A tyrosine on one helix of this bacterial nucleotidyltransferase sits between the first and third helices of an 83-residue minibinder. Around it, the target offers a helical face of nonpolar side chains and glutamates, and beside that a stretch of sheet carrying a phenylalanine, valines and aspartates.

Target sequence: MNMPYGLLERDLEHILAAVKSLPEISQLVLFGSRAKGNFKTGSDVDLAIKGAEVNYETALKLAEILNEEKPLPYFFDVVHYEGVTEPRLIEHIDRVGVVLYSKDALRK

Starting binder: SEEEKRREQAHIVGFFTRRMKRYLSGLVSQGLISEETARSIFEEYLRKIGEALEEAPRMTSEEFYLRVRNIVKEMRRVANAAA

All structures here are computed, and the effect of each mutation is inferred from the predicted interface, not measured.

At the start, binder helix 1 lies along the target helix running from Tyr56 to Glu68. Binder helix 3 extends from target Tyr56, past Val79, to the target's acidic cluster of Asp44, Asp46 and Asp77. Each variant mutates the working design, meaning the best binder so far, and is compared with it.

Variant 1 changes Phe15 to Arg and Tyr23 to Phe. Predicted affinity falls sharply, and no reliable binding arrangement emerges. Phe15 originally rests on target Leu60, Ala63, Glu64 and Glu68, and Tyr23 on target Phe75. Replacing the ring at 15 with a flexible, charged chain is the likelier cause, though the pairing leaves this unproven.

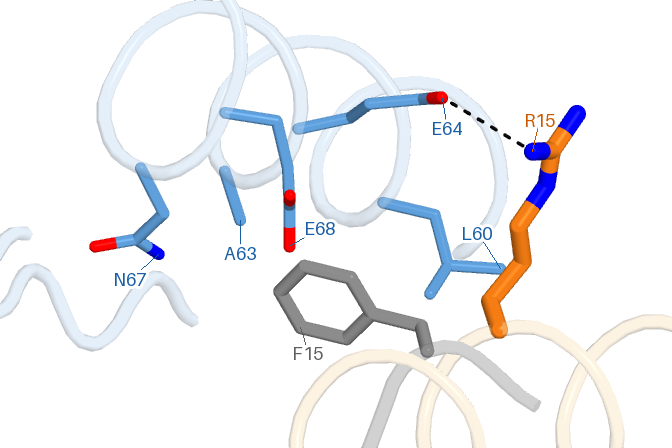
Phe15 to Arg beside target Leu60, Ala63 and Glu64, with the old side chain gray, the new one orange and target residues blue. Dashes in these pictures mark polar contacts in a single prediction; the description keeps to bonds found in a majority of the models.

Variant 2, with Glu62 to Val and Asn70 to Tyr, ranks far lower and cannot be placed on the target with confidence. Glu62 hydrogen bonds to target His80 and the backbone of target Tyr56, while Asn70 bonds to target Glu86. Valine's side chain cannot make such bonds, which may explain the drop, although tyrosine's bulk could contribute.

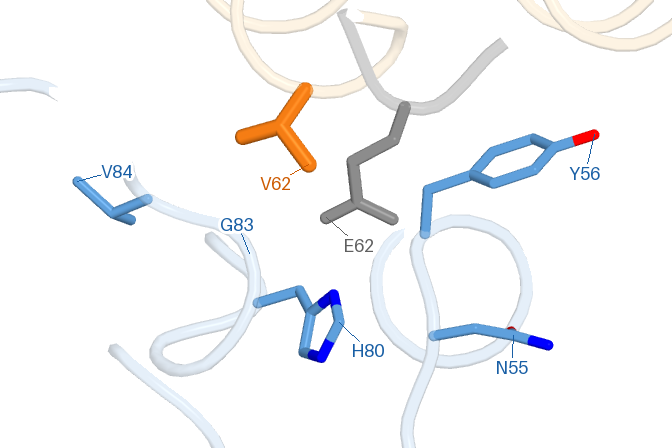
Glu62 to Val near target Asn55, Tyr56 and His80.

Tyr23 to Gln and Glu62 to Leu make variant 3, which is expected to be a much weaker binder. Its position on the target is again uncertain. Glutamine removes the ring that meets target Phe75, but the feature shared with variant 2 is a nonpolar residue at 62, suggesting that this spot needs a hydrogen bond acceptor.

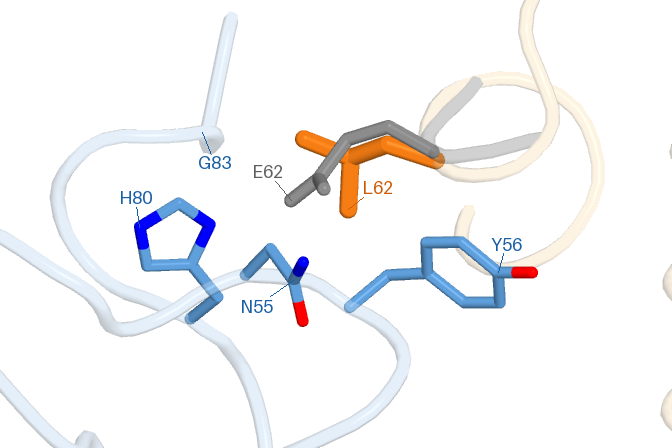
Glu62 to Leu, overlaid on the earlier design's pose, near target Tyr56 and His80.

In variant 4, Arg19 to Leu accompanies Arg22 to His, and predicted affinity rises. Leu19 gives up a hydrogen bond to target Asn67 but still lies against that residue and target Phe75. Arg22 only grazes target Asn67 and Glu68, and His22 has no lasting contact. Leucine may be the better neighbour for the phenyl ring, though neither mutation is isolated. Both enter the working design.

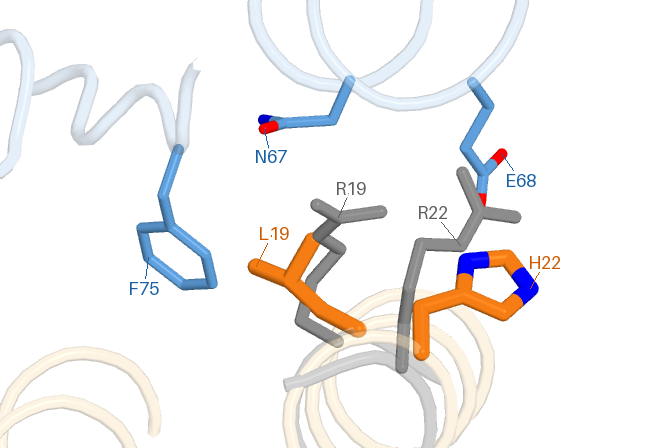
Arg19 to Leu and Arg22 to His near target Asn67, Glu68 and Phe75.

Variant 5 combines His22 to Arg with Ser61 to Leu and ranks higher. With Leu19 one turn away, the restored arginine now lies on target Phe75 and hydrogen bonds to the target backbone at Asn67 and Tyr74. Leu61 meets target Tyr56 as serine does, but offers more nonpolar surface. Either change could outweigh the packing lost by binder Glu8 and Glu62, and both carry forward.

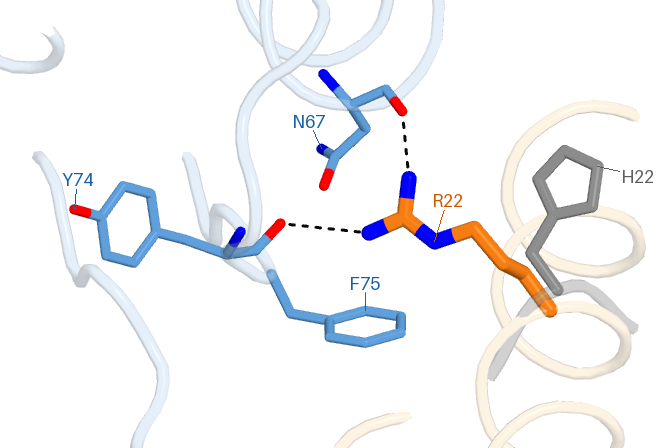
His22 to Arg beside target Asn67, Tyr74 and Phe75.

With Glu8 to Lys and Arg76 to Lys, variant 6 is expected to be a stronger binder. Position 8 loses a hydrogen bond to target Tyr56, but a like-charge encounter with target Glu57 becomes a salt bridge. Lys76 keeps the bridge to target Asp44 and packs there instead of on target Phe75. The charge reversal is a plausible source of the gain, and both lysines join the working design.

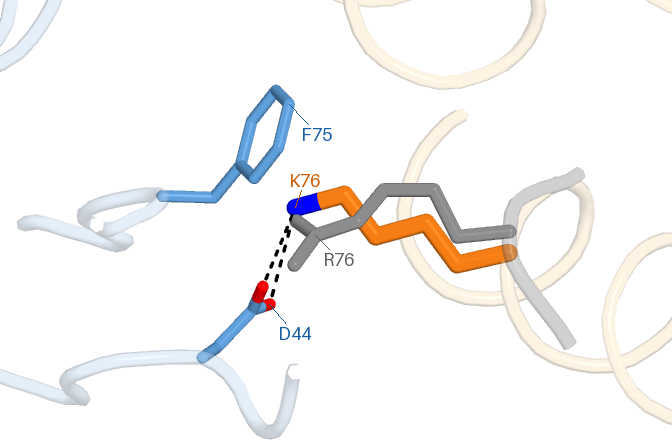
Arg76 to Lys near target Asp44 and Phe75.

Variant 7 introduces Ile12 to Tyr and Arg69 to Leu, and predicted affinity falls steeply. Tyr12 adds target Leu60 to its contact with target Tyr56. Leu69, however, loses the salt bridge to target Asp77 and only brushes target Val78 and Val79. Binder Lys76 takes up Asp77, apparently without compensating. Binder His11 and Arg18 also lose contacts with the target helix, so either mutation may contribute.

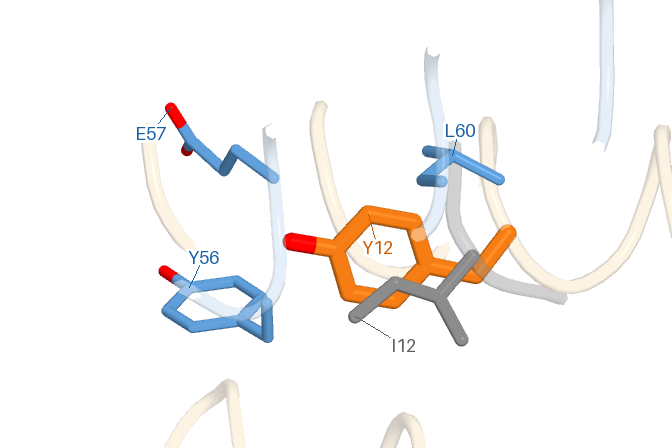
Ile12 to Tyr beside target Tyr56, Glu57 and Leu60.

Glu62 to Asp and Arg77 to Glu leave variant 8 ranked about level with the working design, which stays in place. Aspartate preserves the hydrogen bonds to target His80 and the target Tyr56 backbone, suggesting that the carboxylate matters more than its reach. Binder position 77 remains off the interface, and binder Lys8 loses its bridge to target Glu57 without evident cost.

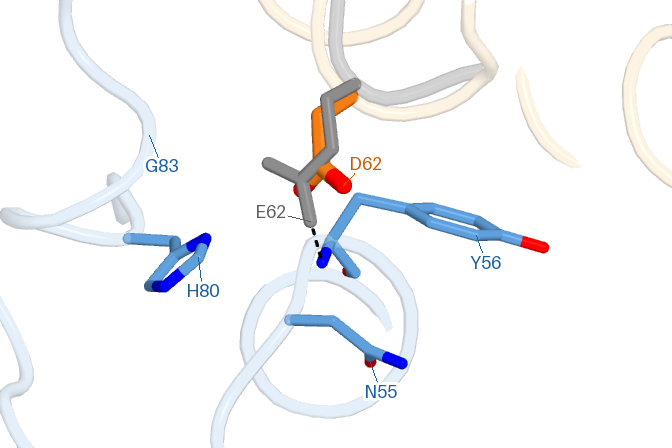
Glu62 to Asp near target Asn55, Tyr56 and His80.

Variant 9 carries His11 to Arg and Ser40 to Gly. Predicted affinity hardly moves, and neither is kept. Arg11 still rests on target Leu60 and trades a hydrogen bond with target Glu64 for a salt bridge, which may add little when exposed to water. Position 40, on binder helix 2, does not engage the target.

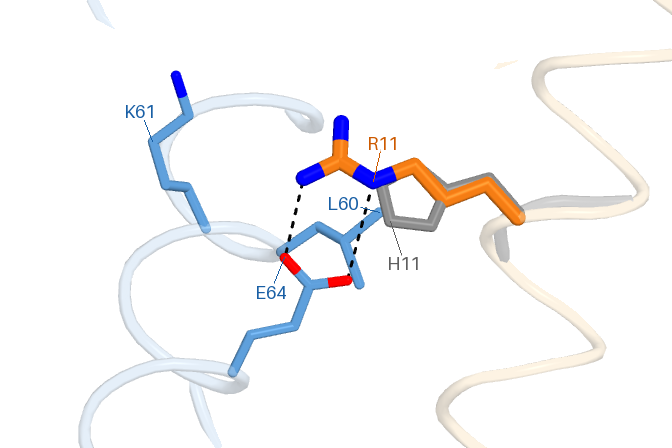
His11 to Arg beside target Leu60, Lys61 and Glu64.

Tyr23 to Phe with Arg77 to Glu gives variant 10 much the same rank, leaving the working design unchanged. Phenylalanine keeps the contact with target Phe75, and binder Glu77 has no steady partner. The hydroxyl at 23 seems dispensable, which points further toward Phe15 to Arg as the trouble in variant 1.

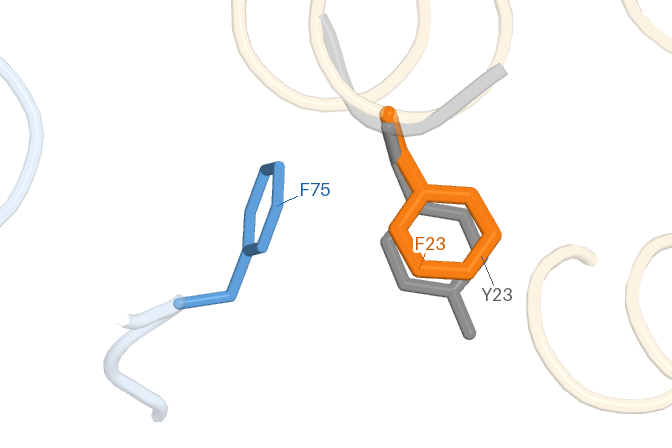
Tyr23 to Phe next to target Phe75.

Variant 11 pairs His11 to Leu with Arg22 to Pro and is expected to be a far weaker binder. Leu11 no longer holds target Leu60 or Glu64. Pro22 still touches target Phe75 but loses the hydrogen bonds to target Asn67, and proline tends to distort a helix. Binder Arg18 and Leu66 also let go of target Glu64 and Val79, respectively, consistent with a wider disturbance.

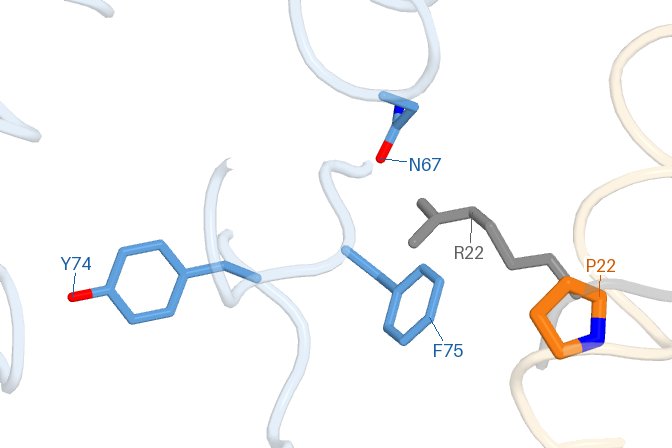
Arg22 to Pro near target Asn67, Tyr74 and Phe75.

In variant 12, Leu61 to Arg comes with Arg69 to Tyr, and predicted affinity falls. Arg61 remains against target Tyr56. Tyr69 covers target Asp77 and Val79 but cannot form a salt bridge, and binder Lys76 again pairs with that aspartate. The retained packing may explain why the loss is smaller than in variant 7, though the accompanying mutations differ.

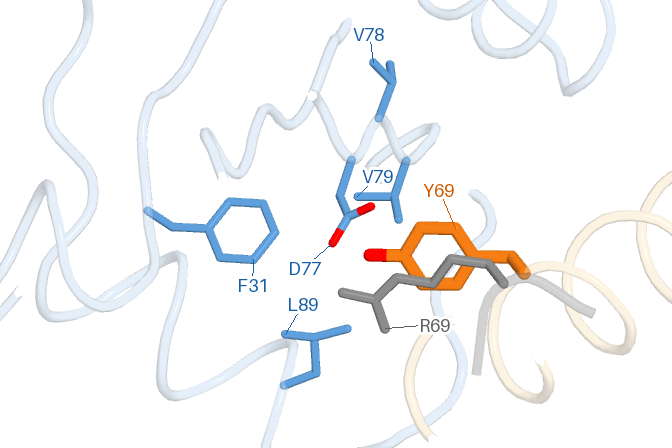
Arg69 to Tyr among target Phe31, Asp77, Val79 and Leu89.

Variant 13, with His11 to Arg and Asn70 to Asp, ranks about the same and is not adopted. Arg11 bridges to target Glu57 as well as Glu64, for no clear benefit. Asn70 only skims target Glu86 in the working design, so losing that contact probably costs little.

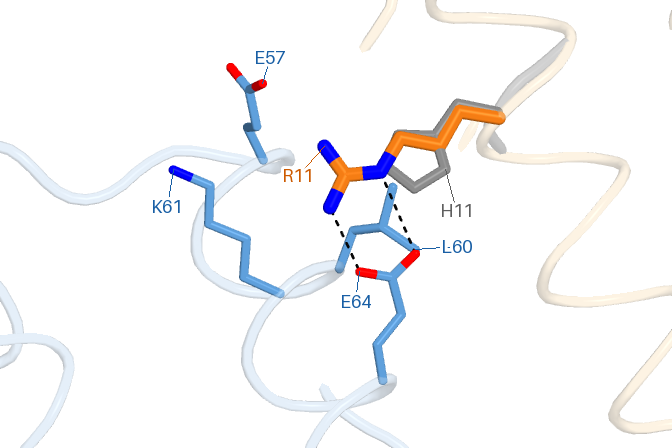
His11 to Arg near target Glu57, Leu60 and Glu64.

Glu2 to Arg and Phe15 to His leave predicted affinity essentially unchanged in variant 14, so the working design stands. Position 2 is outside the interface. His15 occupies the same patch of target Leu60, Ala63, Glu64 and Asn67, and hydrogen bonds to target Glu68. A flat ring seems sufficient here even when it is polar.

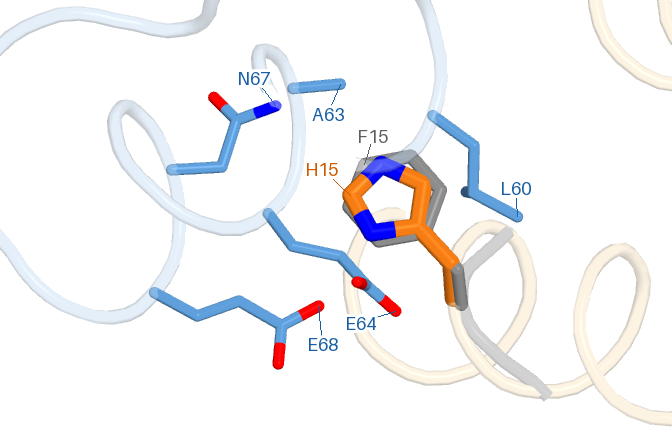
Phe15 to His beside target Leu60, Ala63, Asn67 and Glu68.

Variant 15 changes Met20 to His and Phe42 to Tyr. It is expected to bind about equally well, and neither mutation carries forward. Neither position has a steady target contact before or after. Binder His11, Arg22 and Lys76 each shed some contact, with no visible effect on rank.

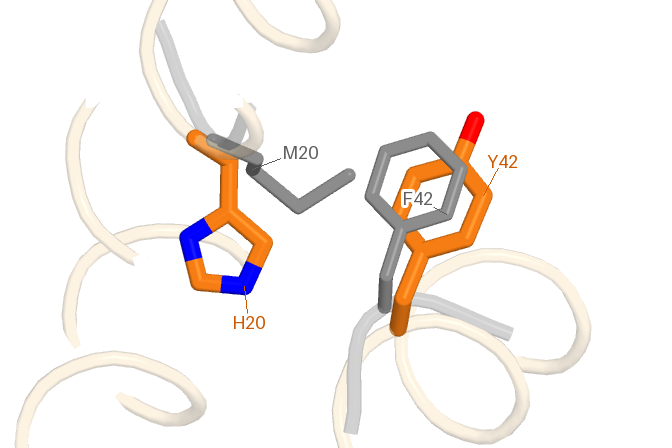
Met20 to His and Phe42 to Tyr, with no target residue close enough to draw.

With Arg22 to Lys and Tyr23 to Ala, variant 16 ranks alongside the working design without replacing it. Lys22 keeps the bond to the backbone of target Asn67, though not to its side chain, and both new residues touch target Phe75. A large ring at 23 appears unnecessary in this setting.

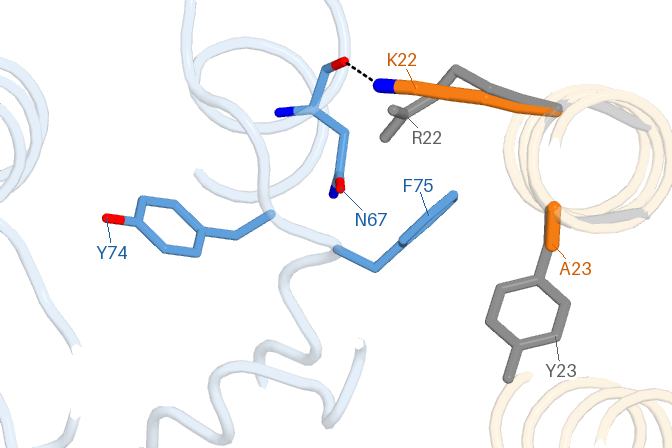
Arg22 to Lys and Tyr23 to Ala near target Asn67, Tyr74 and Phe75.

Variant 17 joins His11 to Arg with Phe15 to Tyr. Predicted affinity holds steady, and the working design is retained. Tyr15 preserves most of the ring's packing and hydrogen bonds to target Asn67, while Arg11 bridges to target Glu64. These gains may be offset as binder Lys8 loses target Glu57 and binder Arg22 loses a bond to target Asn67.

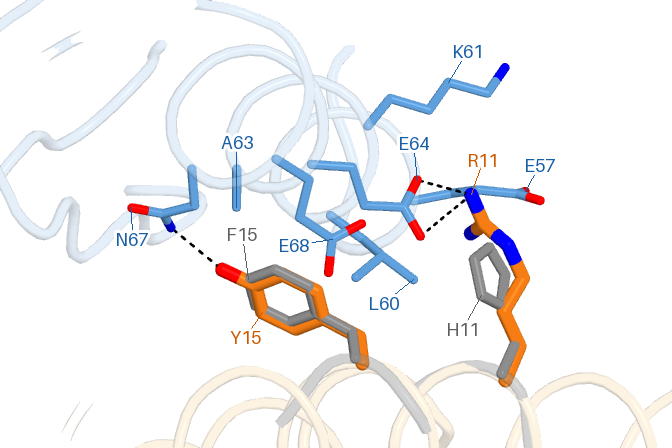
Phe15 to Tyr and His11 to Arg along target Leu60, Ala63, Glu64 and Asn67.

Lys8 to Tyr and Arg69 to Ile give variant 18 a far lower rank. Tyr8 touches target Glu57 without pairing with its charge. Ile69 loses target Asp77 and scarcely reaches target Val78 and Val79. As in variant 7, binder Lys76 picks up the aspartate while binder helix 1 loses contacts, so the shared removal of Arg69 is the likeliest explanation.

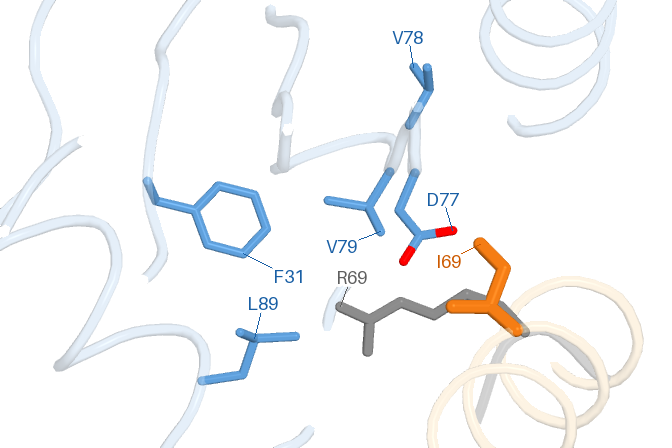
Arg69 to Ile near target Asp77, Val78 and Val79.

Variant 19 combines His11 to Arg and Arg22 to Lys, with no appreciable change in predicted affinity, and neither is kept. Arg11 bridges to target Glu57 and Glu64 while binder Lys8 releases Glu57, so one charge pair may simply replace another. Lys22 maintains contact with target Phe75 and the target Asn67 backbone.

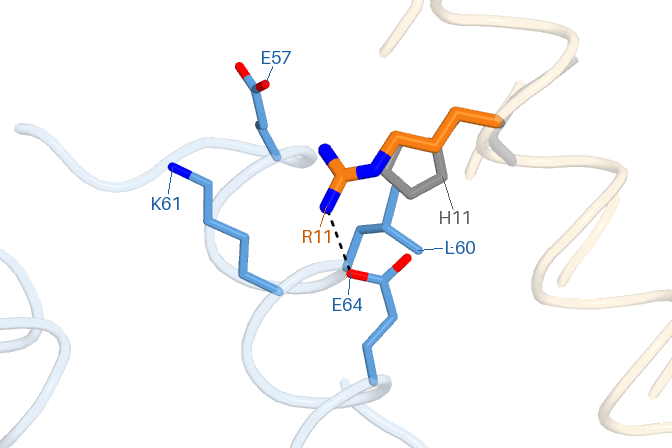
His11 to Arg among target Glu57, Leu60, Lys61 and Glu64.

The best design overall is variant 6, which ranks far higher than the start. It differs by Glu8 to Lys, Arg19 to Leu, Ser61 to Leu and Arg76 to Lys, and its interface is predicted with confidence.

Final binder: SEEEKRRKQAHIVGFFTRLMKRYLSGLVSQGLISEETARSIFEEYLRKIGEALEEAPRMTLEEFYLRVRNIVKEMKRVANAAA

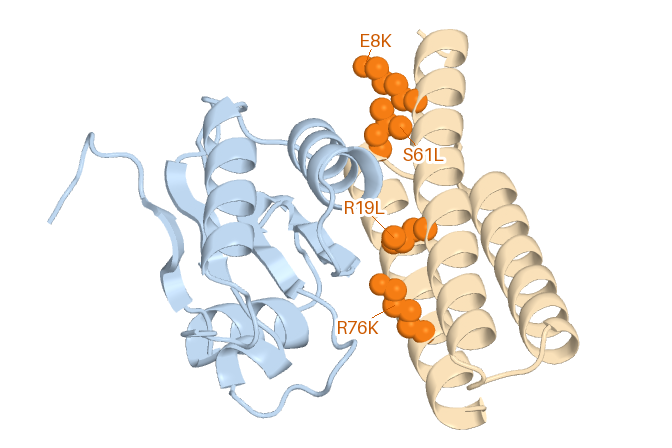
The final complex, with the target pale blue, the binder pale orange and side chains that differ from the start as orange spheres.

On binder helix 3, the predictions favor arginine at 69, spanning target Asp77 and Val79, and a carboxylate at 62 for target His80 and the target Tyr56 backbone. Binder Leu61 and Tyr65 lie against target Tyr56, binder Leu66 covers target Val79, and binder Lys73 and Lys76 meet the aspartate cluster. Positions 65, 66 and 73 are never varied, so their roles rest on modelled contacts alone.

On binder helix 1, the predictions favor a ring at 15, whether Phe, His or Tyr, and leucine at 19 with Arg or Lys at 22 beside target Asn67 and Phe75. The target's glutamates are matched by Lys8, His or Arg at 11, and the unvaried Arg18, while Ile12 rests on target Tyr56. Position 23 tolerates even alanine.

The predictions argue against uncharged residues at 69, nonpolar ones at 62, arginine at 15 and proline within helix 1. Each comes with a second mutation, so the warnings at 62 and 69, which recur with different partners, are the best supported.